# Fitting a helical minibinder to methyltransferase H

The surface covered by the binder was formed mainly by two helical stretches and nearby loops, with a hydrophobic middle and charged edges. It belonged to ribosomal RNA large subunit methyltransferase H from Parabacteroides distasonis.

Target sequence: MKIGLIVIGKTDAGYFVEAINEYKNRLTHYIPFEMEVIPDIKNVKNLSEAQQKEKEGELILKALQPGDYLVLLDEKGKEFTSMQFSTYLEKKMHTVPKRLVFVVGGPYGFSEAVYKAASEKISLSKMTFSHQMIRLIFIEQIYRAMTILNNEPYHHE

The starting binder, with 70 residues in three helices: QMTEFEQMGALAERAGMSPASFVDLLRRLLRIVRKYIRRARRGGARRLRRQARELQALLEEYERRLREQQ

A model of the two together, with the target as the first chain:
């Protein structure tokens, strides 16, 4: 199994991008991991919320591969402790043959088509946070789950 | 009004990140921000220096909490 993360829009700060890449590089020691950044839709101020969600949804679905197991990061999804999340990932490693794909949506959430394609929904928090924080914290949580599964302490290198 | 990094601390706590893990994350961010300050062109580092001060203050707070738990 490999893990994918699909996000919408570029990470704003260069130092956030570099921090994300450092955790990503650590994570690839344990499991194949890939991150895809879908560019922001141009002229979004001319779109309704529903139109923006629909266009973002089309791009999300185009980024999927055959056999992908799709999980949405959604505030109404299931919340996990770090131990519960490590157990969740371990179970997916035995049941998902190809790619486990997490998606962070745009500001208005997901289209109906994306919800229909999704297998599950999970949540980091019910509070709203910036996209770059969510990306950094979520990648760190995947890394932490892998260290738990391999009975390793955090690396401070 | 909370700073960006205070918001990140709130997210980390709600996500169940241990103090040790969050200290590691803050040390990493601070090291990288300081690298960006050294490479910034004249006049381009003011925001980065403010962010480094905020990160340093938050790091010192969480390092204190971590020592008190040990």
């Amino acid at each position: 199994m490999k893990i994918g993360l699909i996000v919408i829009g570029k990470t704003d700060a260069g130092y956030f991008v570099e921090a994300i890449n450092e955790y990503k590089n650590r994570l690839t020691h344990y499991i194949p991991f890939e991150m895809e950044v879908i560019p922001d839709i141009k002229n979004v101020k001319n779109l309704s919320e529903a139109q923006q969600k629909e266009k973002e949804g089309e791009l999300i679905l185009k980024a999927l591969q055959p056999g992908d197991y799709l999980v949405l990061l959604d505030e109404k999804g299931k919340e996990f402790t770090s131990m519960q999340f490590s157990t969740y990932l371990e179970k997916k490693m035995h049941t998902v043959p190809k790619r486990l794909v997490f998606v962070v949506g745009g500001p208005y959430g997901f289209s109906e088509a994306v919800y229909k394609a999704a297998s599950e929904k999970i949540s980091l928090s019910k509070m709203t946070f910036s996209h770059q924080m969510i990306r950094l914290i979520f990648i760190e949580q995947i890394y932490r789950a892998m260290t738990i599964l391999n009975n390793e302490p955090y690396h401070h290198e | 009004q909370m700073t960006e990094f205070e918001q990140m601390g709130a997210l980390a706590e709600r996500a169940g990140m241990s103090p040790a893990s969050f200290v590691d994350l803050l040390r990493r961010l601070l090291r990288i921000v300081r690298k960006y300050i050294r490479r910034a062109r004249r006049g381009g580092a003011r925001r980065l220096r403010r962010q480094a001060r905020e990160l340093q203050a938050l790091l010192e707070e969480y390092e204190r909490r971590l020592r008190e738990q040990q």

The binder's first helix lay against target Phe129, Met133 and Ile137. Its second ran from target Arg144 past Tyr23 to Tyr15, which the third also reached. All structures and outcomes here reflect a computational prediction of the interface rather than an experiment.

Each trial was compared with the parent sequence, meaning the best design up to then.

## Trial 1: Gly16His/Met17Leu/Leu29Phe/Tyr36Glu

These four mutations greatly reduced predicted binding, and the binder could not be placed reliably. Binder Tyr36 had hydrogen-bonded to target Glu18, so a glutamate there may have been repelled. Phenylalanine may also have crowded target Leu136, where binder Leu29 had rested.

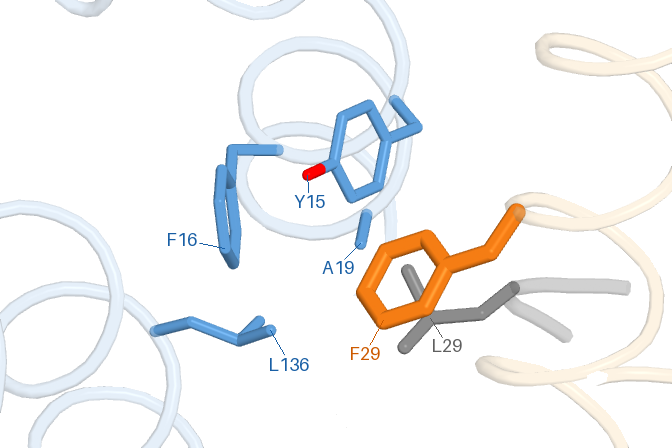
Leu29Phe is shown with the old side chain gray, the new one orange, and target Tyr15, Phe16, Ala19 and Leu136 blue. These views use one predicted model apiece and draw its polar contacts as dashes; the description keeps to bonds found in a majority of the models.

## Trial 2: Leu11Val/Ala12Ile/Ala15Ser/Leu25Phe

Predicted binding was sharply reduced by this set. In the first helix, Leu11 had nestled among target Leu124, Phe129, Met133, Ile134 and Ile137; of these, the shorter valine kept only Phe129. Binder Phe25 also lost leucine's contact with target Tyr23. New packing between binder Ile12 and target Ile137 apparently could not compensate.

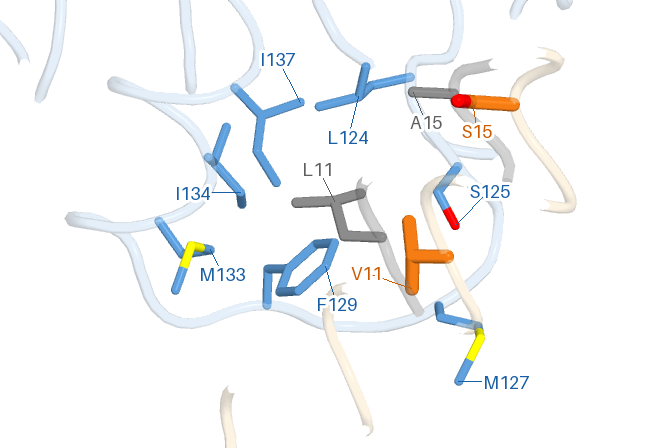
Leu11Val and Ala15Ser appear with target Leu124, Phe129, Met133 and Ile137.

## Trial 3: Glu4Pro/Leu25Met/Arg28Met/Leu29Ala

This combination left predicted binding much reduced, with no dependable arrangement of the complex. It removed the side chains behind a hydrogen bond from binder Glu4 to target Gln132 and a salt bridge from binder Arg28 to target Glu22. Alanine may also have left a gap beside target Leu136.

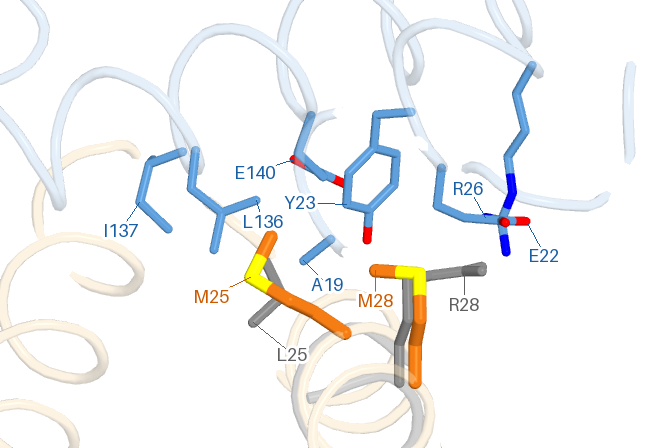
Leu25Met and Arg28Met are drawn with target Glu22, Tyr23 and Leu136.

## Trial 4: Met8Leu/Ala10Val/Tyr36Gln/Gln51Tyr

Together, these mutations improved predicted binding. Binder Leu8 kept methionine's contacts with target Phe16, Met133 and Ile137 and added Leu136. Binder Val10 settled against target Phe129, which alanine had only grazed.

Binder Gln36 preserved the hydrogen bond to the backbone of target Gly14 but lost the one to Glu18, while binder Tyr51 lay against target Tyr15 without glutamine's hydrogen bond. Fuller hydrophobic packing was a plausible reason for the gain, though no mutation was tested alone. This became the parent sequence.

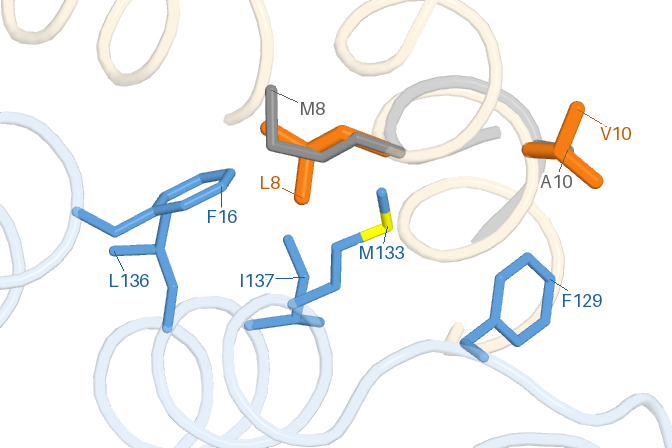
Met8Leu and Ala10Val appear with target Phe16, Phe129, Met133 and Leu136.

## Trial 5: Gly16Glu/Gln36Asn

With this pair, predicted binding was greatly reduced. In the binder's loop, Glu16 touched target Thr81 but lost glycine's backbone hydrogen bond to target Ser82, perhaps because that turn needed glycine's flexibility. The shorter Asn36 hydrogen-bonded to target Glu18 in place of the Gly14 backbone.

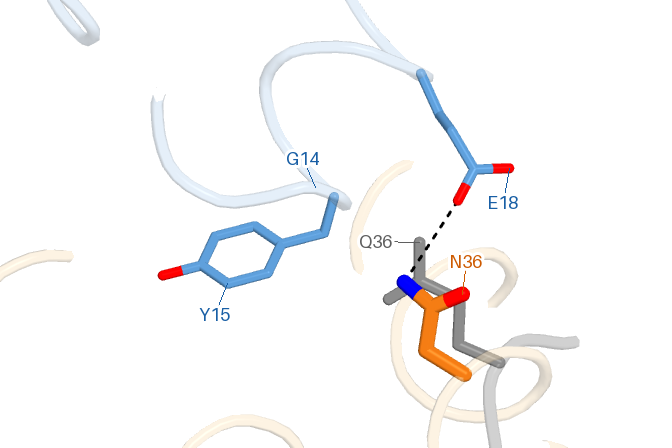
Gln36Asn is shown with target Gly14, Tyr15 and Glu18.

## Trial 6: Ser21Asp/Arg28His/Arg31Lys/Leu66Val

A large reduction in predicted binding followed these mutations. Binder Asp21 gained a salt bridge to target Arg144, but both bridges to target Glu22 disappeared: binder His28 offered a hydrogen bond instead, and Lys31 made no lasting contact. Those losses may have outweighed the gain. Binder position 66 had scarcely met the target.

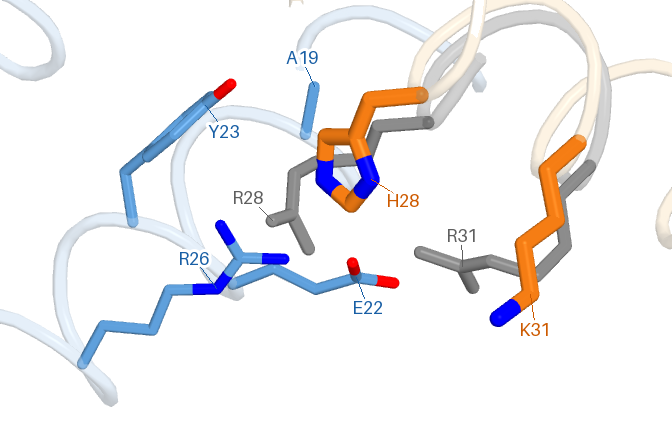
Arg28His and Arg31Lys appear with target Glu22, Tyr23 and Arg26.

## Trial 7: Arg14Ser/Asp24Glu

Predicted binding was greatly improved by this pair. Near the end of the first helix, Arg14 had leaned on target Ser125 and Met127; the small serine instead hydrogen-bonded to Ser125 and the backbone of Leu124 in that loop.

In the second helix, Asp24 had only brushed target Tyr23 in the parent sequence, whereas glutamate, one carbon longer, formed a salt bridge with target Arg144. Either change or both could have supplied the gain, and both entered the new parent sequence.

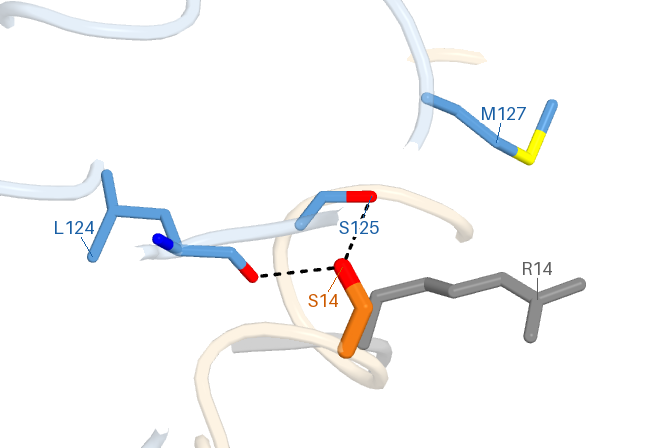
Arg14Ser is drawn with target Leu124, Ser125 and Met127.

## Trial 8: Phe5Tyr/Leu8Val/Met17Leu/Gln36Phe

These mutations strongly reduced predicted binding and left the binder's placement uncertain. Valine may have been too short to replace binder Leu8 against target Phe16, Met133 and Ile137. Phenylalanine also lacked the polar side chain that Gln36 had offered the backbone of target Gly14.

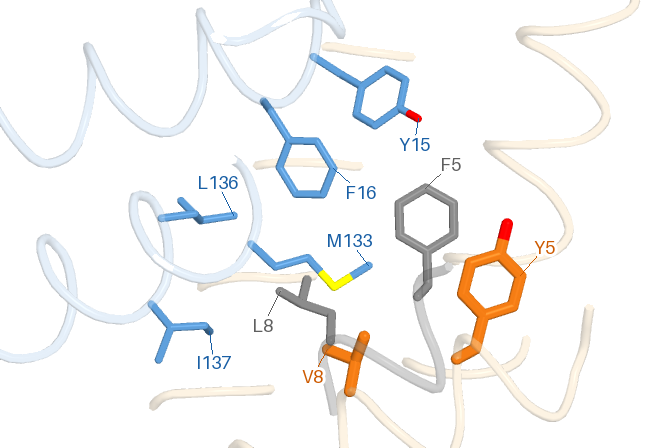
Leu8Val and Phe5Tyr are overlaid on the parent's pose, with target Tyr15, Phe16 and Met133.

## Trial 9: Arg28Leu/Lys35Arg

This pair left predicted binding essentially unchanged. Binder Leu28 lay against target Ala19, Glu22 and Tyr23, and binder Arg35 kept the salt bridge to target Glu18. Both bridges to target Glu22 vanished, suggesting that packing at position 28 could substitute for them, and that their loss alone did not explain trial 6. The parent sequence was retained.

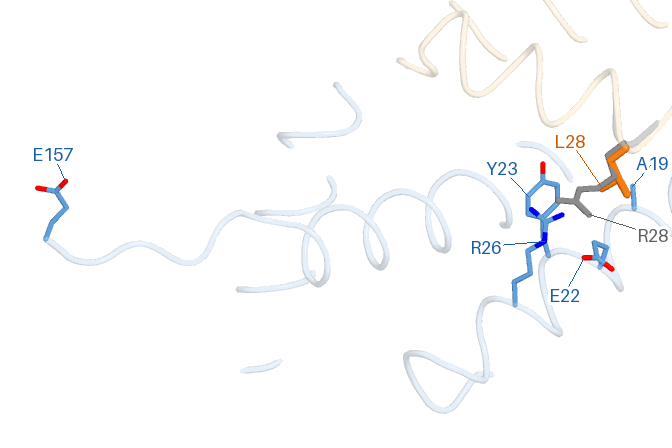
Arg28Leu appears with target Ala19, Glu22, Tyr23 and Arg26.

## Trial 10: Glu4Tyr/Glu24Asp/Lys35Arg/Tyr51Phe

Predicted binding was reduced with this set. Binder Tyr4 still touched target Phe16 and Met133 but lacked glutamate's hydrogen bonds to Tyr15 and Gln132. Returning to Asp24 cost the salt bridge with target Arg144. Since binder positions 35 and 51 kept their contacts, these polar losses seemed the likelier cause.

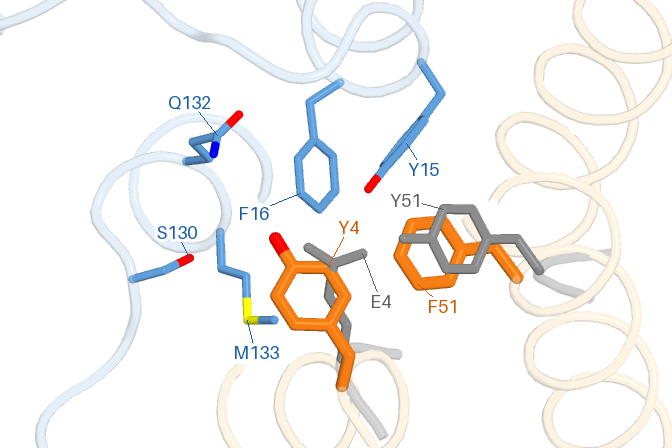
Glu4Tyr and Tyr51Phe are shown with target Tyr15, Phe16 and Gln132.

## Trial 11: Ser21Asp/Leu25Trp

These two mutations reduced predicted binding severely, and no trustworthy pose emerged. Binder Leu25 had fitted against target Tyr23 and Leu136, where tryptophan was perhaps too bulky. Binder Ser21, a hydrogen-bond partner of target Arg144, was replaced too, so the cause remained open.

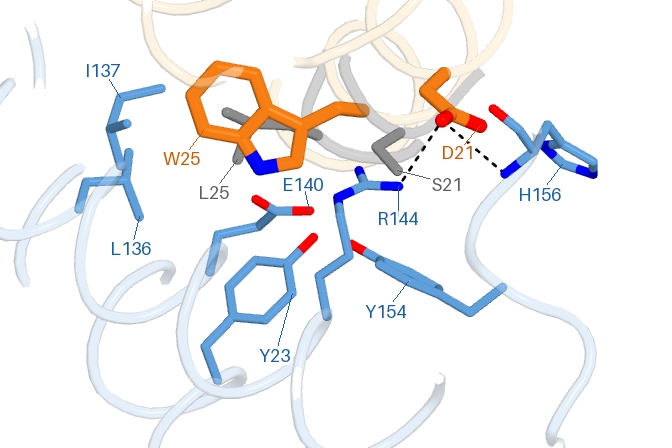
Leu25Trp and Ser21Asp appear with target Tyr23, Leu136 and Arg144.

## Trial 12: Gln7Tyr/Met17Ser

The result of this pair was reduced predicted binding. Binder Tyr7 maintained the contact with target Met133. In the loop, Met17 had covered target Ile137, Glu140 and Gln141, whereas serine only hydrogen-bonded to Gln141, probably a poor exchange for a long nonpolar side chain.

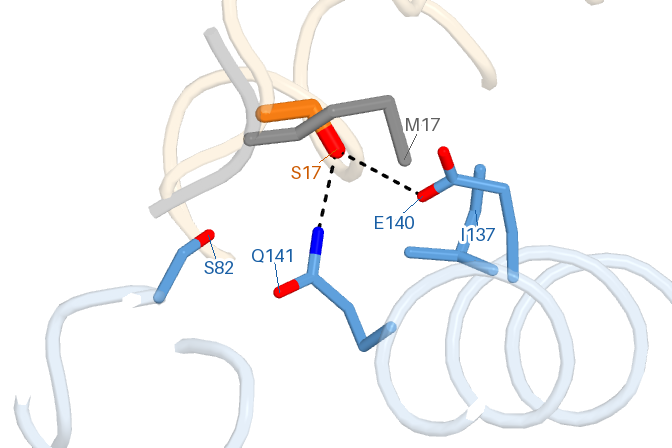
Met17Ser is drawn with target Ile137, Glu140 and Gln141.

## Trial 13: Phe5Trp/Arg28Asn/Leu29Val/Leu66Pro

Here predicted binding was heavily reduced. Binder Trp5 stayed on target Tyr15, but the second helix lost packing: Asn28 kept only a hydrogen bond to target Tyr23, and Val29 hardly reached target Leu136. Away from the interface, proline may also have disturbed the third helix.

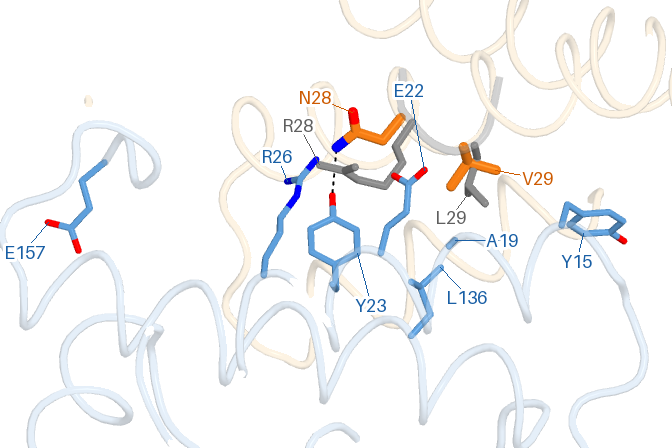
Arg28Asn and Leu29Val appear with target Tyr15, Glu22, Tyr23 and Leu136.

## Trial 14: Glu24Arg/Leu25Tyr

This pair greatly reduced predicted binding, yielding no convincing complex. Arginine put a positive charge where binder Glu24 had paired with target Arg144, which suggested repulsion. Tyrosine, another aromatic at position 25, may have crowded target Tyr23 and Leu136.

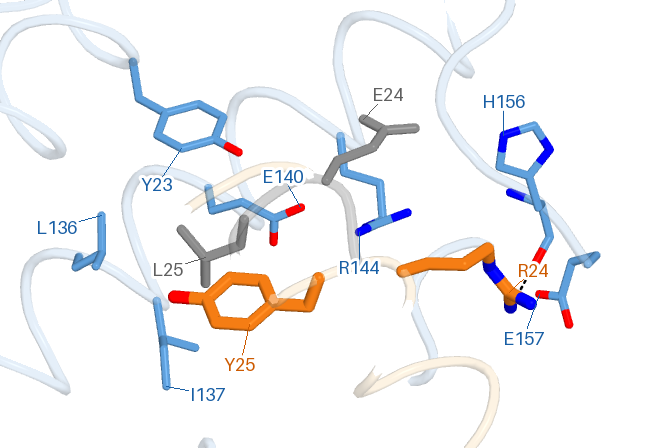
Leu25Tyr and Glu24Arg are shown with target Tyr23, Leu136 and Arg144.

## Trial 15: Phe5Met/Met17Phe/Ser21Leu/Glu24Met

Under these mutations predicted binding was much reduced, and the binder's position was unresolved. Binder Ser21 and Glu24, the polar partners of target Arg144, both became hydrophobic, possibly leaving that charge unsatisfied. The other mutations could also have contributed.

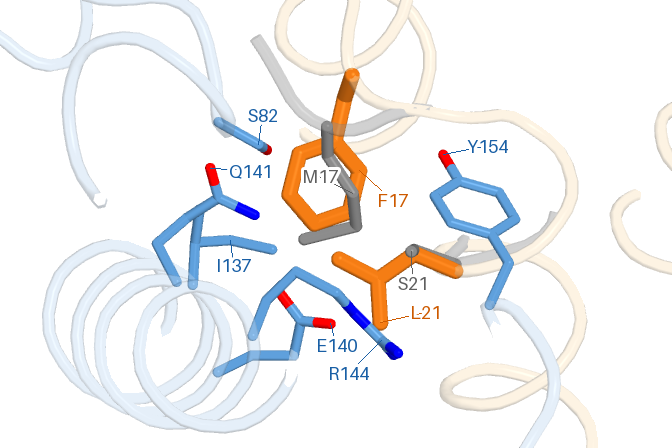
Met17Phe and Ser21Leu appear with target Ile137, Glu140 and Arg144.

## Trial 16: Arg28Val/Leu29Lys

Predicted binding was sharply reduced with these two, and no reliable pose was found. Binder Leu29 had touched target Tyr15 and Leu136, a largely nonpolar setting where burying lysine's charge would be costly. Valine may also have suited the helix poorly.

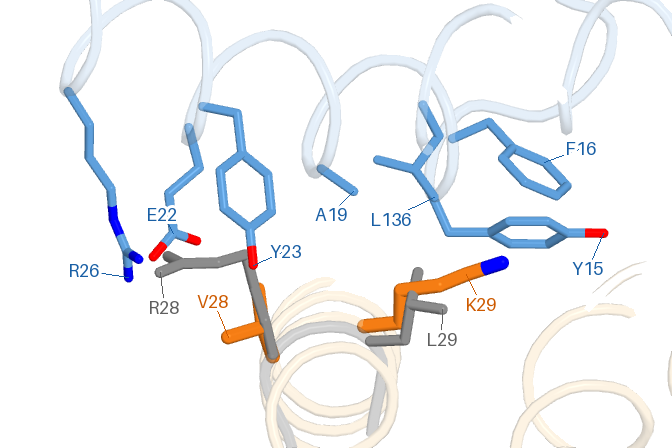
Arg28Val and Leu29Lys are drawn with target Tyr15, Tyr23 and Leu136.

## Trial 17: Glu4Phe/Ser21Ala

These mutations brought a large reduction in predicted binding. Binder Phe4 retained packing against target Phe16 and Met133 but lost the hydrogen bonds to Tyr15 and Gln132, while binder Ala21 lost serine's bond to target Arg144. Nonpolar contact apparently could not replace those bonds.

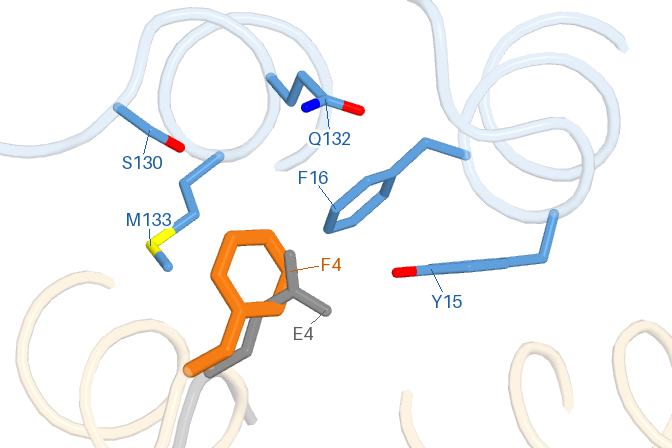
Glu4Phe appears with target Tyr15, Phe16, Gln132 and Met133.

## What this target wanted from a binder

The best design came from trial 7 and carried Met8Leu/Ala10Val/Arg14Ser/Asp24Glu/Tyr36Gln/Gln51Tyr. Its predicted binding was greatly improved over the start, and its interface was modelled with confidence.

Final sequence: QMTEFEQLGVLAESAGMSPASFVELLRRLLRIVRKQIRRARRGGARRLRRYARELQALLEEYERRLREQQ

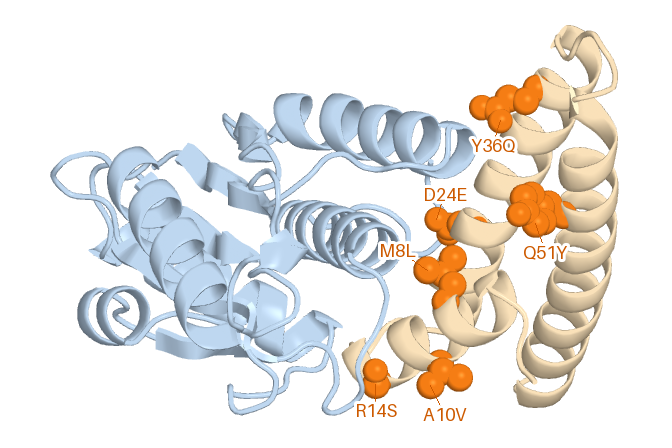
The whole final complex shows the target pale blue, the binder pale orange, and side chains differing from the start as orange spheres.

Because mutations always came in groups, preferences at single positions remained inferences. The predictions favored an aliphatic center on the binder: Leu8, Val10 and Leu11 over the patch around target Phe129 and Met133, Met17 on target Ile137, and Leu25 and Leu29 around target Leu136. Binder Phe5, Ile32, Val33 and Tyr51 surrounded target Tyr15.

At the edges, they favored polar groups of suitable reach: binder Glu4 for target Tyr15 and Gln132, Ser14 for the target's Leu124–Ser125 loop, Ser21 and Glu24 for target Arg144, and Gln36 for the backbone of target Gly14. Glycine seemed to suit binder position 16, while position 28 accepted arginine or leucine against target Tyr23.

The predictions disfavored combinations that shortened binder leucines 8, 11 or 29, put an aromatic at 25, placed a positive charge at 24 or 29, or stripped the polar groups from 4 and 21.